User: A histidine flanked by methionines marks the site on the copper chaperone PCu(A)C from Oceanospirillaceae. What makes a 63-residue minibinder suit it?

Target: MKKLLIACSLFTSASLFACEDLHIVDPYARAMPPGQPNSAAFMTLSNHGKTDVAIVSAQSSVSEVTELHTHTEVDGVMQMRQIAQIDIPAETDVHLEPGGLHVMLIGLKTTLTEGEEIDLTLNLSDGTEKQLSIPVRQVMPMRSAEHGHGHSHSHKHSH

Starting binder: MSRIRRLFRRYARPYQYLLRNNRSFRRWFREILRRFPGLSEEEIEDIMIEVMMVFLYDYYNRR

Modelled complex:
């Protein structure tokens, strides 16, 4: 009996521990003017675990479709492109940020107004999910939100 | 050439499309510039990249 209880406890603990290994840092959605049919969500995905994980899909009640996107350069022209998943290697941070990887909210059913929160569910490759309530944020100059870091993401992808 | 000219080169055609055809984009962008006077060209570039990608979804995926 003790061995069966320990086994069940370890399996449950492993599940909870896997959820704690991937941290969602500073998630937000972009406030958009009334009548705009689309928006995007951004965050930092911090994998503290020893196992690679990926976001394989996402959804929100505020959009008809939710897609995973990146930017690619084709013949010197930047294009947005849907991707099948966002990989987060073990012991790394992956940034979902403007001009790079992001979650696209398509066919908005409501206006995303600054100060509100929206739901966002991230489905992970290990069969778990992250259910988030994320703030809607208006565009802010980097000096107000973060001291001089707005250009760093473009250096990672453009140079 | 400045970073803004490089941005225009990569997004020049979609950017001109938004400026000509999207009243909501034009009004929103003017309001941002009024609200935050004295933005550097880099700050403007960062704001433009974020906003254009959201507005450009329909441009690249025409319905």
């Amino acid at each position: 009996m003790k061995k069966l209880l320990i086994a069940c406890s370890l399996f449950t603990s492993a599940s909870l521990f896997a959820c704690e290994d991937l941290h969602i840092v500073d998630p937000y959605a972009r406030a958009m003017p009334p009548g705009q049919p689309n928006s995007a969500a951004f965050m930092t995905l911090s994998n503290h675990g020893k196992t690679d994980v990926a976001i394989v899909s996402a959804q929100s009640s505020v959009s008809e479709v939710t897609e995973l996107h990146t930017h690619t350069e084709v013949d010197g022209v930047m294009q947005m492109r849907q991707i099948a998943q966002i990989d987060i290697p073990a012991e790394t941070d992956v940034h979902l940020e403007p001009g790079g990887l992001h979650v696209m909210l398509i066919g908005l059913k409501t206006t995303l107004t600054e100060g509100e929160e929206i739901d966002l569910t991230l489905n992970l490759s290990d069969g778990t999910e992250k259910q988030l309530s994320i703030p809607v944020r208006q565009v802010m100059p980097m000096r107000s939100a973060e001291h001089g870091h707005g250009h760093s993401h473009s250096h990672k992808h453009s140079h | 050439m400045s970073r803004i000219r490089r941005l225009f080169r990569r997004y020049a055609r979609p950017y001109q499309y938004l400026l000509r055809n999207n009243r909501s984009f034009r009004r929103w962008f003017r309001e941002i510039l009024r609200r935050f006077p004295g933005l550097s060209e880099e700050e403007i570039e960062d704001i433009m990249i974020e906003v254009m990608m959201v507005f450009l979804y329909d441009y690249y995926n025409r319905r």

Expert: Every structure and binding effect here is predicted from modelled interfaces, not measured. Each variant is built on the best design so far, the incumbent, and compared with it. Mutated positions are the binder's, and the residues they touch are the target's.

User: Binder Arg10 rests against Met78, and Phe36 against Met140 and Pro141. Suppose Arg10Leu+Phe36Tyr is introduced. What happens to binding?

Expert: It likely improves, making this the incumbent. Leu10 contacts Glu73, Gly76 and Met78, with a backbone hydrogen bond to Met78, while Tyr36 keeps the old partners. Leucine plausibly suits the greasy methionine, though this pair cannot apportion credit.

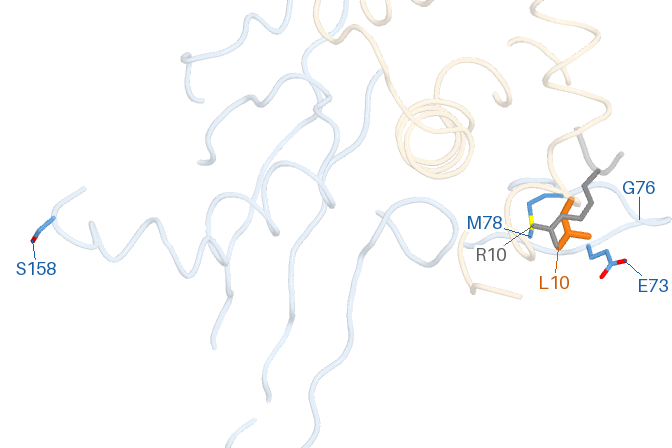
Arg10Leu near target Glu73, Gly76 and Met78, with the old side chain gray, the new one orange and target residues blue. Only one of the repeated predictions is pictured each time, with dashes for its possible hydrogen bonds; the text follows the consensus of the predictions, so the two can differ.

User: Val54, in helix 3, touches Met32, Gln36, Asn38 and Ser39. Gain, loss or no change from Val54Pro?

Expert: A predicted gain, and it carries forward. Pro54 lies against Arg30, Met32 and Ser39. Proline usually strains a helix, but its compact ring may fit this spot.

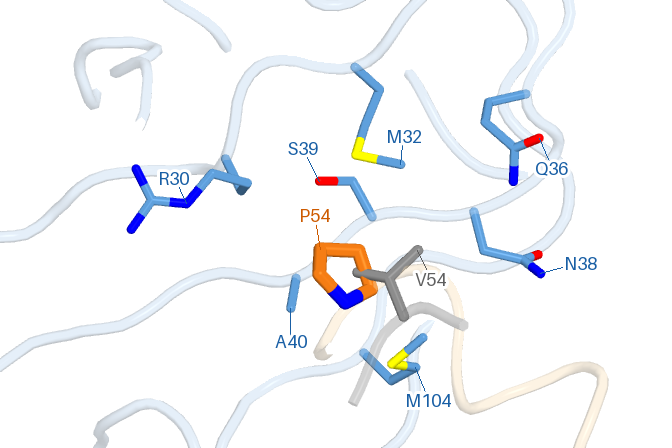
Val54Pro near target Arg30, Met32, Asn38 and Ser39.

User: Leu7 grazes Met78, Ile32 touches Gln138, and Leu39 meets Pro141 and Arg143. Tyr60 contacts Gln79 and Met80 and hydrogen-bonds to the Met78 backbone. Should I prioritize Leu7Ala+Ile32Val+Leu39Trp+Tyr60Phe?

Expert: No, predicted binding falls sharply. Ala7 has no steady partner, Val32 shifts to Val139, and Trp39 keeps only Pro141. Phe60 still packs but lacks the hydroxyl for that hydrogen bond, one possible cause among several.

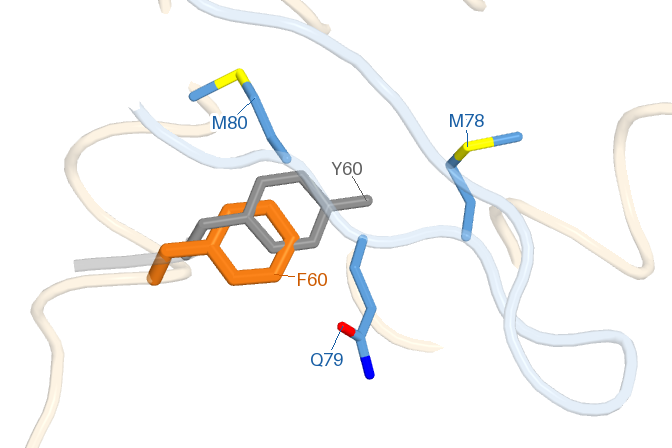
Tyr60Phe near target Met78, Gln79 and Met80.

User: Trp28, in helix 2, covers Met32, Pro33 and Gln138. Is Trp28Glu a stronger binder than the incumbent, or a weaker one?

Expert: Neither; predicted binding is about equal, so the incumbent stays. Glu28 forms a salt bridge with Arg30, while binder Glu50 loses its own. The arginine seems simply to change partners.

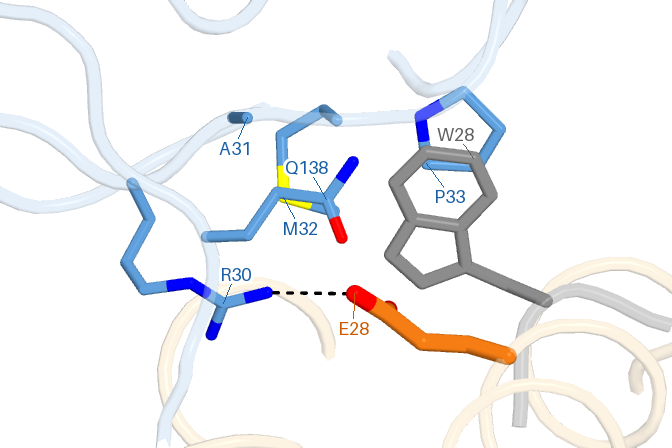
Trp28Glu near target Arg30, Met32, Pro33 and Gln138.

User: Ile32 touches Gln138, Tyr36 and Leu39 share Pro141, and Phe55 meets Met32, Pro33 and Gln36. What if Ile32Leu+Tyr36Arg+Leu39Phe+Phe55His is introduced?

Expert: Binding probably weakens greatly. The model finds no reliable placement, so the new contacts are unknown. Putting polar side chains on largely nonpolar patches may contribute.

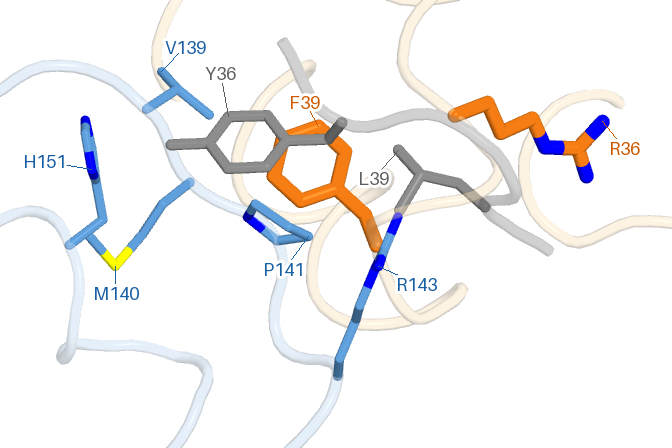
Leu39Phe and Tyr36Arg, overlaid on the incumbent's pose, near target Met140, Pro141 and Arg143.

User: Tyr11 hydrogen-bonds to His71, Glu50 pairs with Arg30, and Tyr60 bonds to the Met78 backbone. Gain, loss or no change from Tyr11Arg+Glu50Trp+Tyr60Val?

Expert: A large predicted loss, with no trustworthy arrangement of the complex. Removing two aromatic rings while adding bulk beside Arg30 could spoil the fit, but no mutation can be singled out.

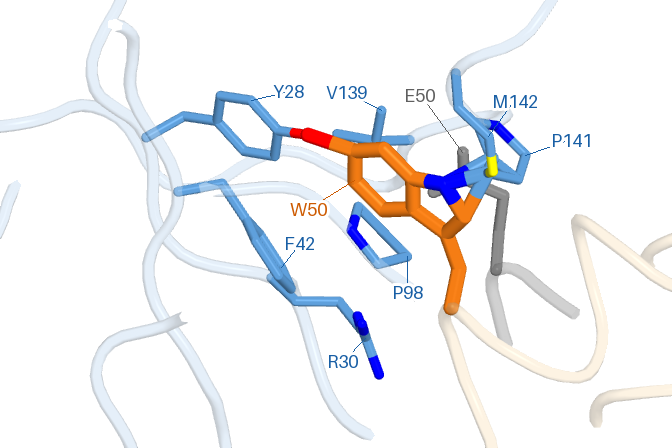
Glu50Trp near target Arg30, Pro98 and Val139.

User: Tyr36 lies on Met140 and Pro141, Asp58 hydrogen-bonds to Asn38, and Tyr60 reaches Met78 through Met80. Is Tyr36His+Asp58Asn+Tyr60Thr worth prioritizing?

Expert: No, expected binding drops steeply and the pose is uncertain. Threonine is probably too short to replace Tyr60, though the other mutations may matter as much.

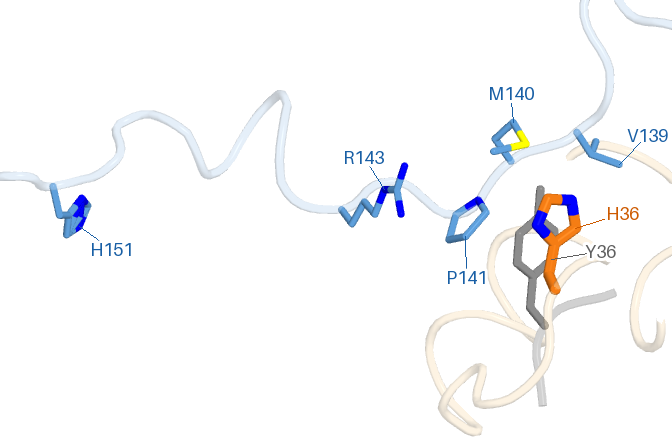
Tyr36His near target Met140, Pro141 and Arg143.

User: In the same loop as Tyr36, binder Gly38 just brushes Arg143. Is Tyr36Trp+Gly38Asp stronger or weaker?

Expert: Much weaker in the prediction, with no dependable binding mode. Tryptophan may be too large for the Met140 and Pro141 patch, or the loop may need glycine's flexibility.

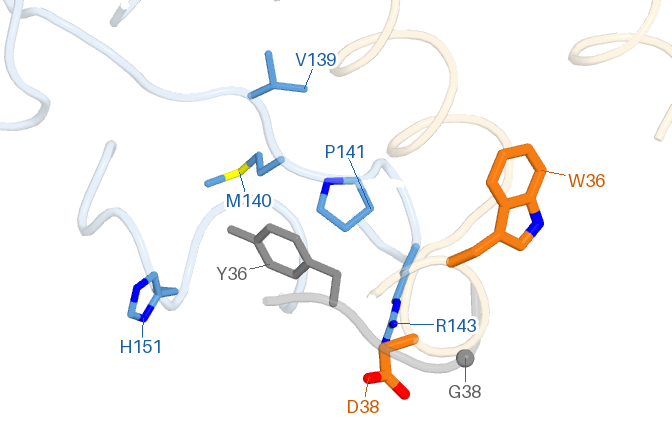
Tyr36Trp and Gly38Asp, overlaid on the incumbent's pose, near target Met140, Pro141 and Arg143.

User: Besides bonding to His71, Tyr11 touches Met78 and Gly99. Asp46 skims Met142, and Phe55 meets Met32, Pro33 and Gln36. Suppose we introduce Tyr11Phe+Asp46Glu+Phe55Tyr?

Expert: Binding likely improves, and this becomes the incumbent. Phe11 keeps the same neighbors without the hydrogen bond, which suggests the ring matters more than the hydroxyl. Glu46 still only skims Met142, and Tyr55 touches Met32 and Gln36. These contacts leave the gain unexplained.

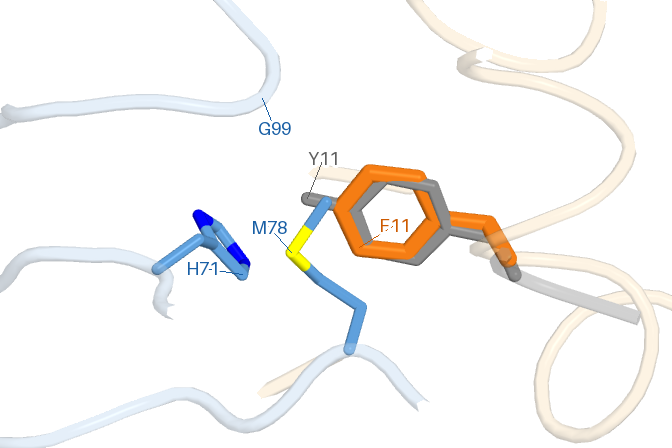
Tyr11Phe near target His71, Met78 and Gly99.

User: Met53 sits against Phe42, Pro98 and Gly99. Gain, loss or no change from Met53Glu?

Expert: A computed gain, so Glu53 is kept. It still touches Phe42 and Pro98, and hydrogen-bonds to His71, His102 and the Gly99 backbone. Burying a carboxylate is costly, but these donors probably repay it.

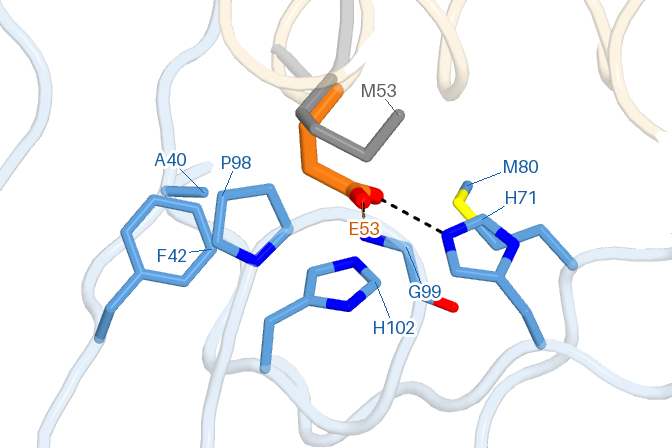
Met53Glu near target Phe42, His71, Gly99 and His102.

User: Glu53 now holds those histidines, and Ile32 touches Gln138 and Val139. Should I prioritize Ile32Trp+Glu53Leu?

Expert: No, modelled binding falls a long way. Trp32 contacts Pro141 and bonds to the Val139 backbone. Leu53 meets Ala40, Phe42, Met80 and His102, but its side chain cannot hydrogen-bond. That likely hurts, although Trp32 may share the blame.

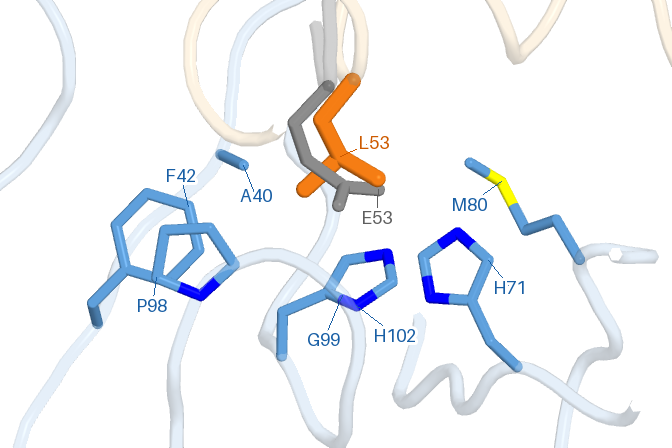
Glu53Leu near target Phe42, His71, Met80 and His102.

User: Tyr55 leans on Met32 and Gln36. Which describes Tyr55Ile, stronger or weaker?

Expert: Far weaker, as predicted. Ile55 touches the same residues, but helix 1 contacts rearrange, and binder Leu10 loses Glu73 and Met78. An aromatic ring may help seat the whole binder; local contacts alone do not explain the drop.

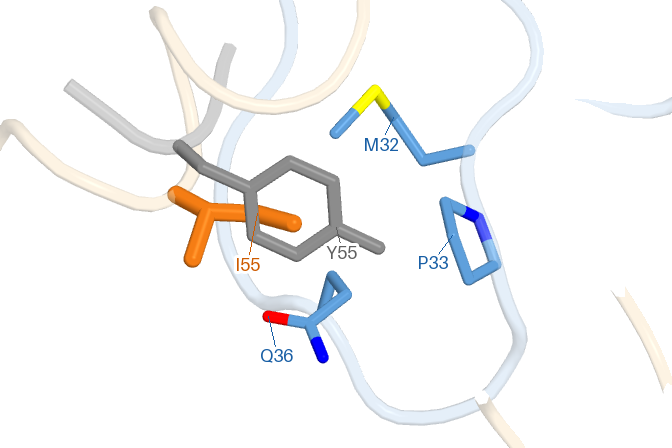
Tyr55Ile near target Met32, Pro33 and Gln36.

User: Leu7 makes only glancing contact with Met78, Pro98 and Gly99. What would Leu7Trp do?

Expert: It would probably weaken binding. Trp7 settles against Gly99 alone, so the extra bulk apparently finds no pocket to fill.

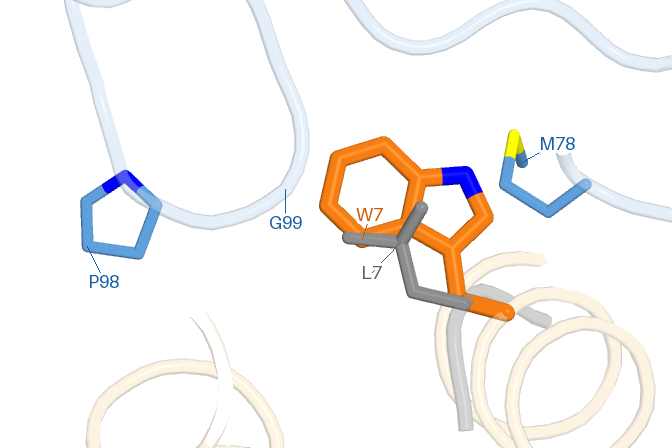
Leu7Trp near target Met78, Pro98 and Gly99.

User: Leu10 touches Glu73, Gly76 and Met78. Gain, loss or no change from reverting it with Leu10Arg?

Expert: A predicted loss. Arg10 forms a salt bridge with Glu73 and still touches Met78, but the backbone hydrogen bond disappears, as does binder Arg6's bridge to Glu73. Leucine's snug fit seems worth more than a traded charge pair.

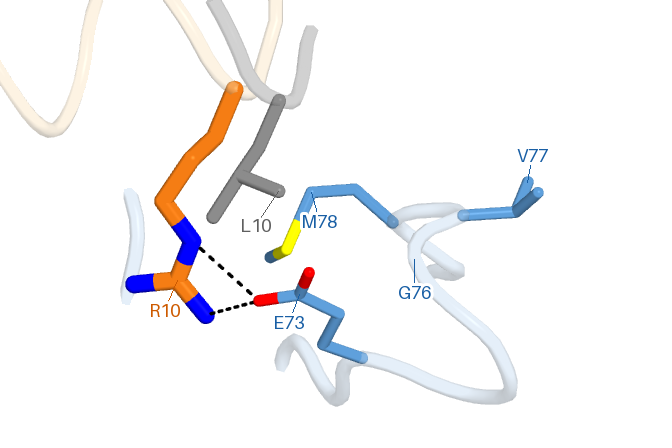
Leu10Arg near target Glu73, Gly76 and Met78.

User: Trp28 covers Met32, Pro33 and Gln138, Ile47 touches Val139 and Pro141, Met48 has no steady partner, and Glu50 pairs with Arg30. Should I prioritize Trp28Glu+Ile47Val+Met48Ala+Glu50Ala?

Expert: Yes, predicted binding rises, and this is the new incumbent. Glu28 takes the Arg30 salt bridge, and the backbone at binder Ala50 and Val51 hydrogen-bonds to that arginine too. Val47 keeps Pro141, while Ala48 stays uninvolved. Trp28Glu alone makes little difference in the earlier background, so removing the competing Glu50 may be what lets it help, though that is not isolated.

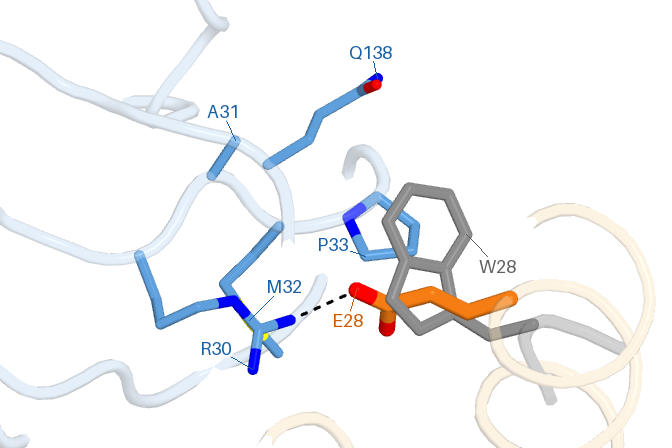
Trp28Glu near target Arg30, Met32 and Pro33.

User: Gly38 has no steady contact, and Pro54 nestles against Arg30, Met32 and Ser39. Is Gly38Gln+Pro54Glu stronger or weaker?

Expert: Much weaker by prediction, with no credible docking. Glutamate may be too long and charged for the proline's spot, or the loop may suffer without glycine.

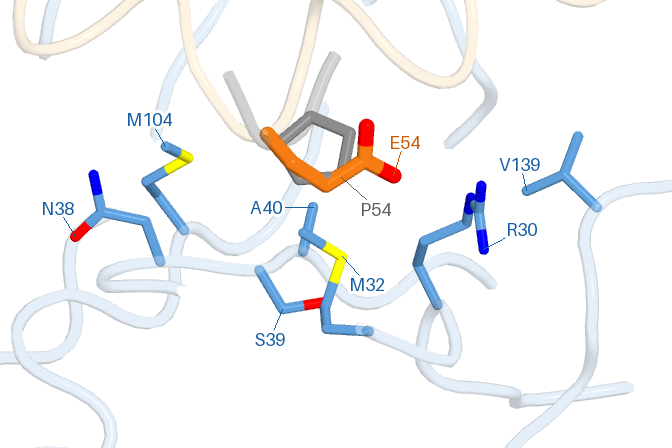
Pro54Glu near target Arg30, Met32, Asn38 and Ser39.

User: Which design comes out best, and what does this target want?

Expert: The incumbent carrying Trp28Glu+Ile47Val+Met48Ala+Glu50Ala, which also keeps Arg10Leu+Tyr11Phe+Phe36Tyr+Asp46Glu+Met53Glu+Val54Pro+Phe55Tyr. Its modelled interface is confident, and it is predicted to bind far better than the start.

Final binder: MSRIRRLFRLFARPYQYLLRNNRSFRREFREILRRYPGLSEEEIEEVAIAVMEPYLYDYYNRR

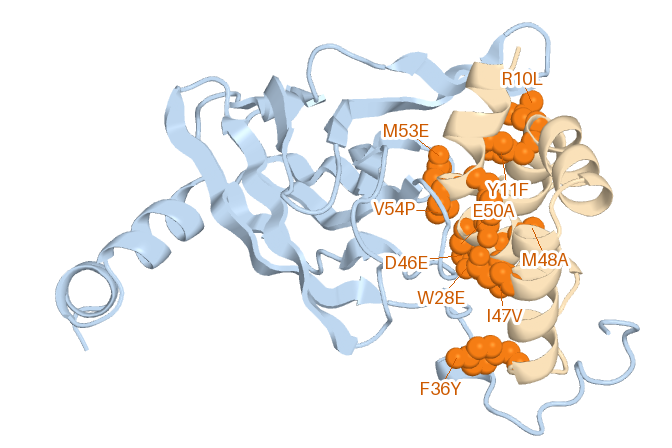
The final complex, with the target pale blue, the binder pale orange and side chains that differ from the start as orange spheres.

The predictions favor a largely nonpolar helix 3 face with well-placed polar anchors. Single mutations support binder Glu53 between target His71 and His102, compact Pro54 and aromatic Tyr55 by target Met32, and helix 1's Leu10 against target Met78.

With less direct evidence, they favor binder Phe11 on target His71, and Glu28 with a small residue at 50 around target Arg30. Binder Tyr57, never varied, covers target His69, Met80, Met104 and Ile106.

They disfavor tryptophan at binder position 7, arginine at 10 and isoleucine at 55. Every variant replacing binder Tyr36, Gly38, Leu39 or Tyr60 is also predicted to be much weaker, but always with other mutations present, so keeping them is a precaution.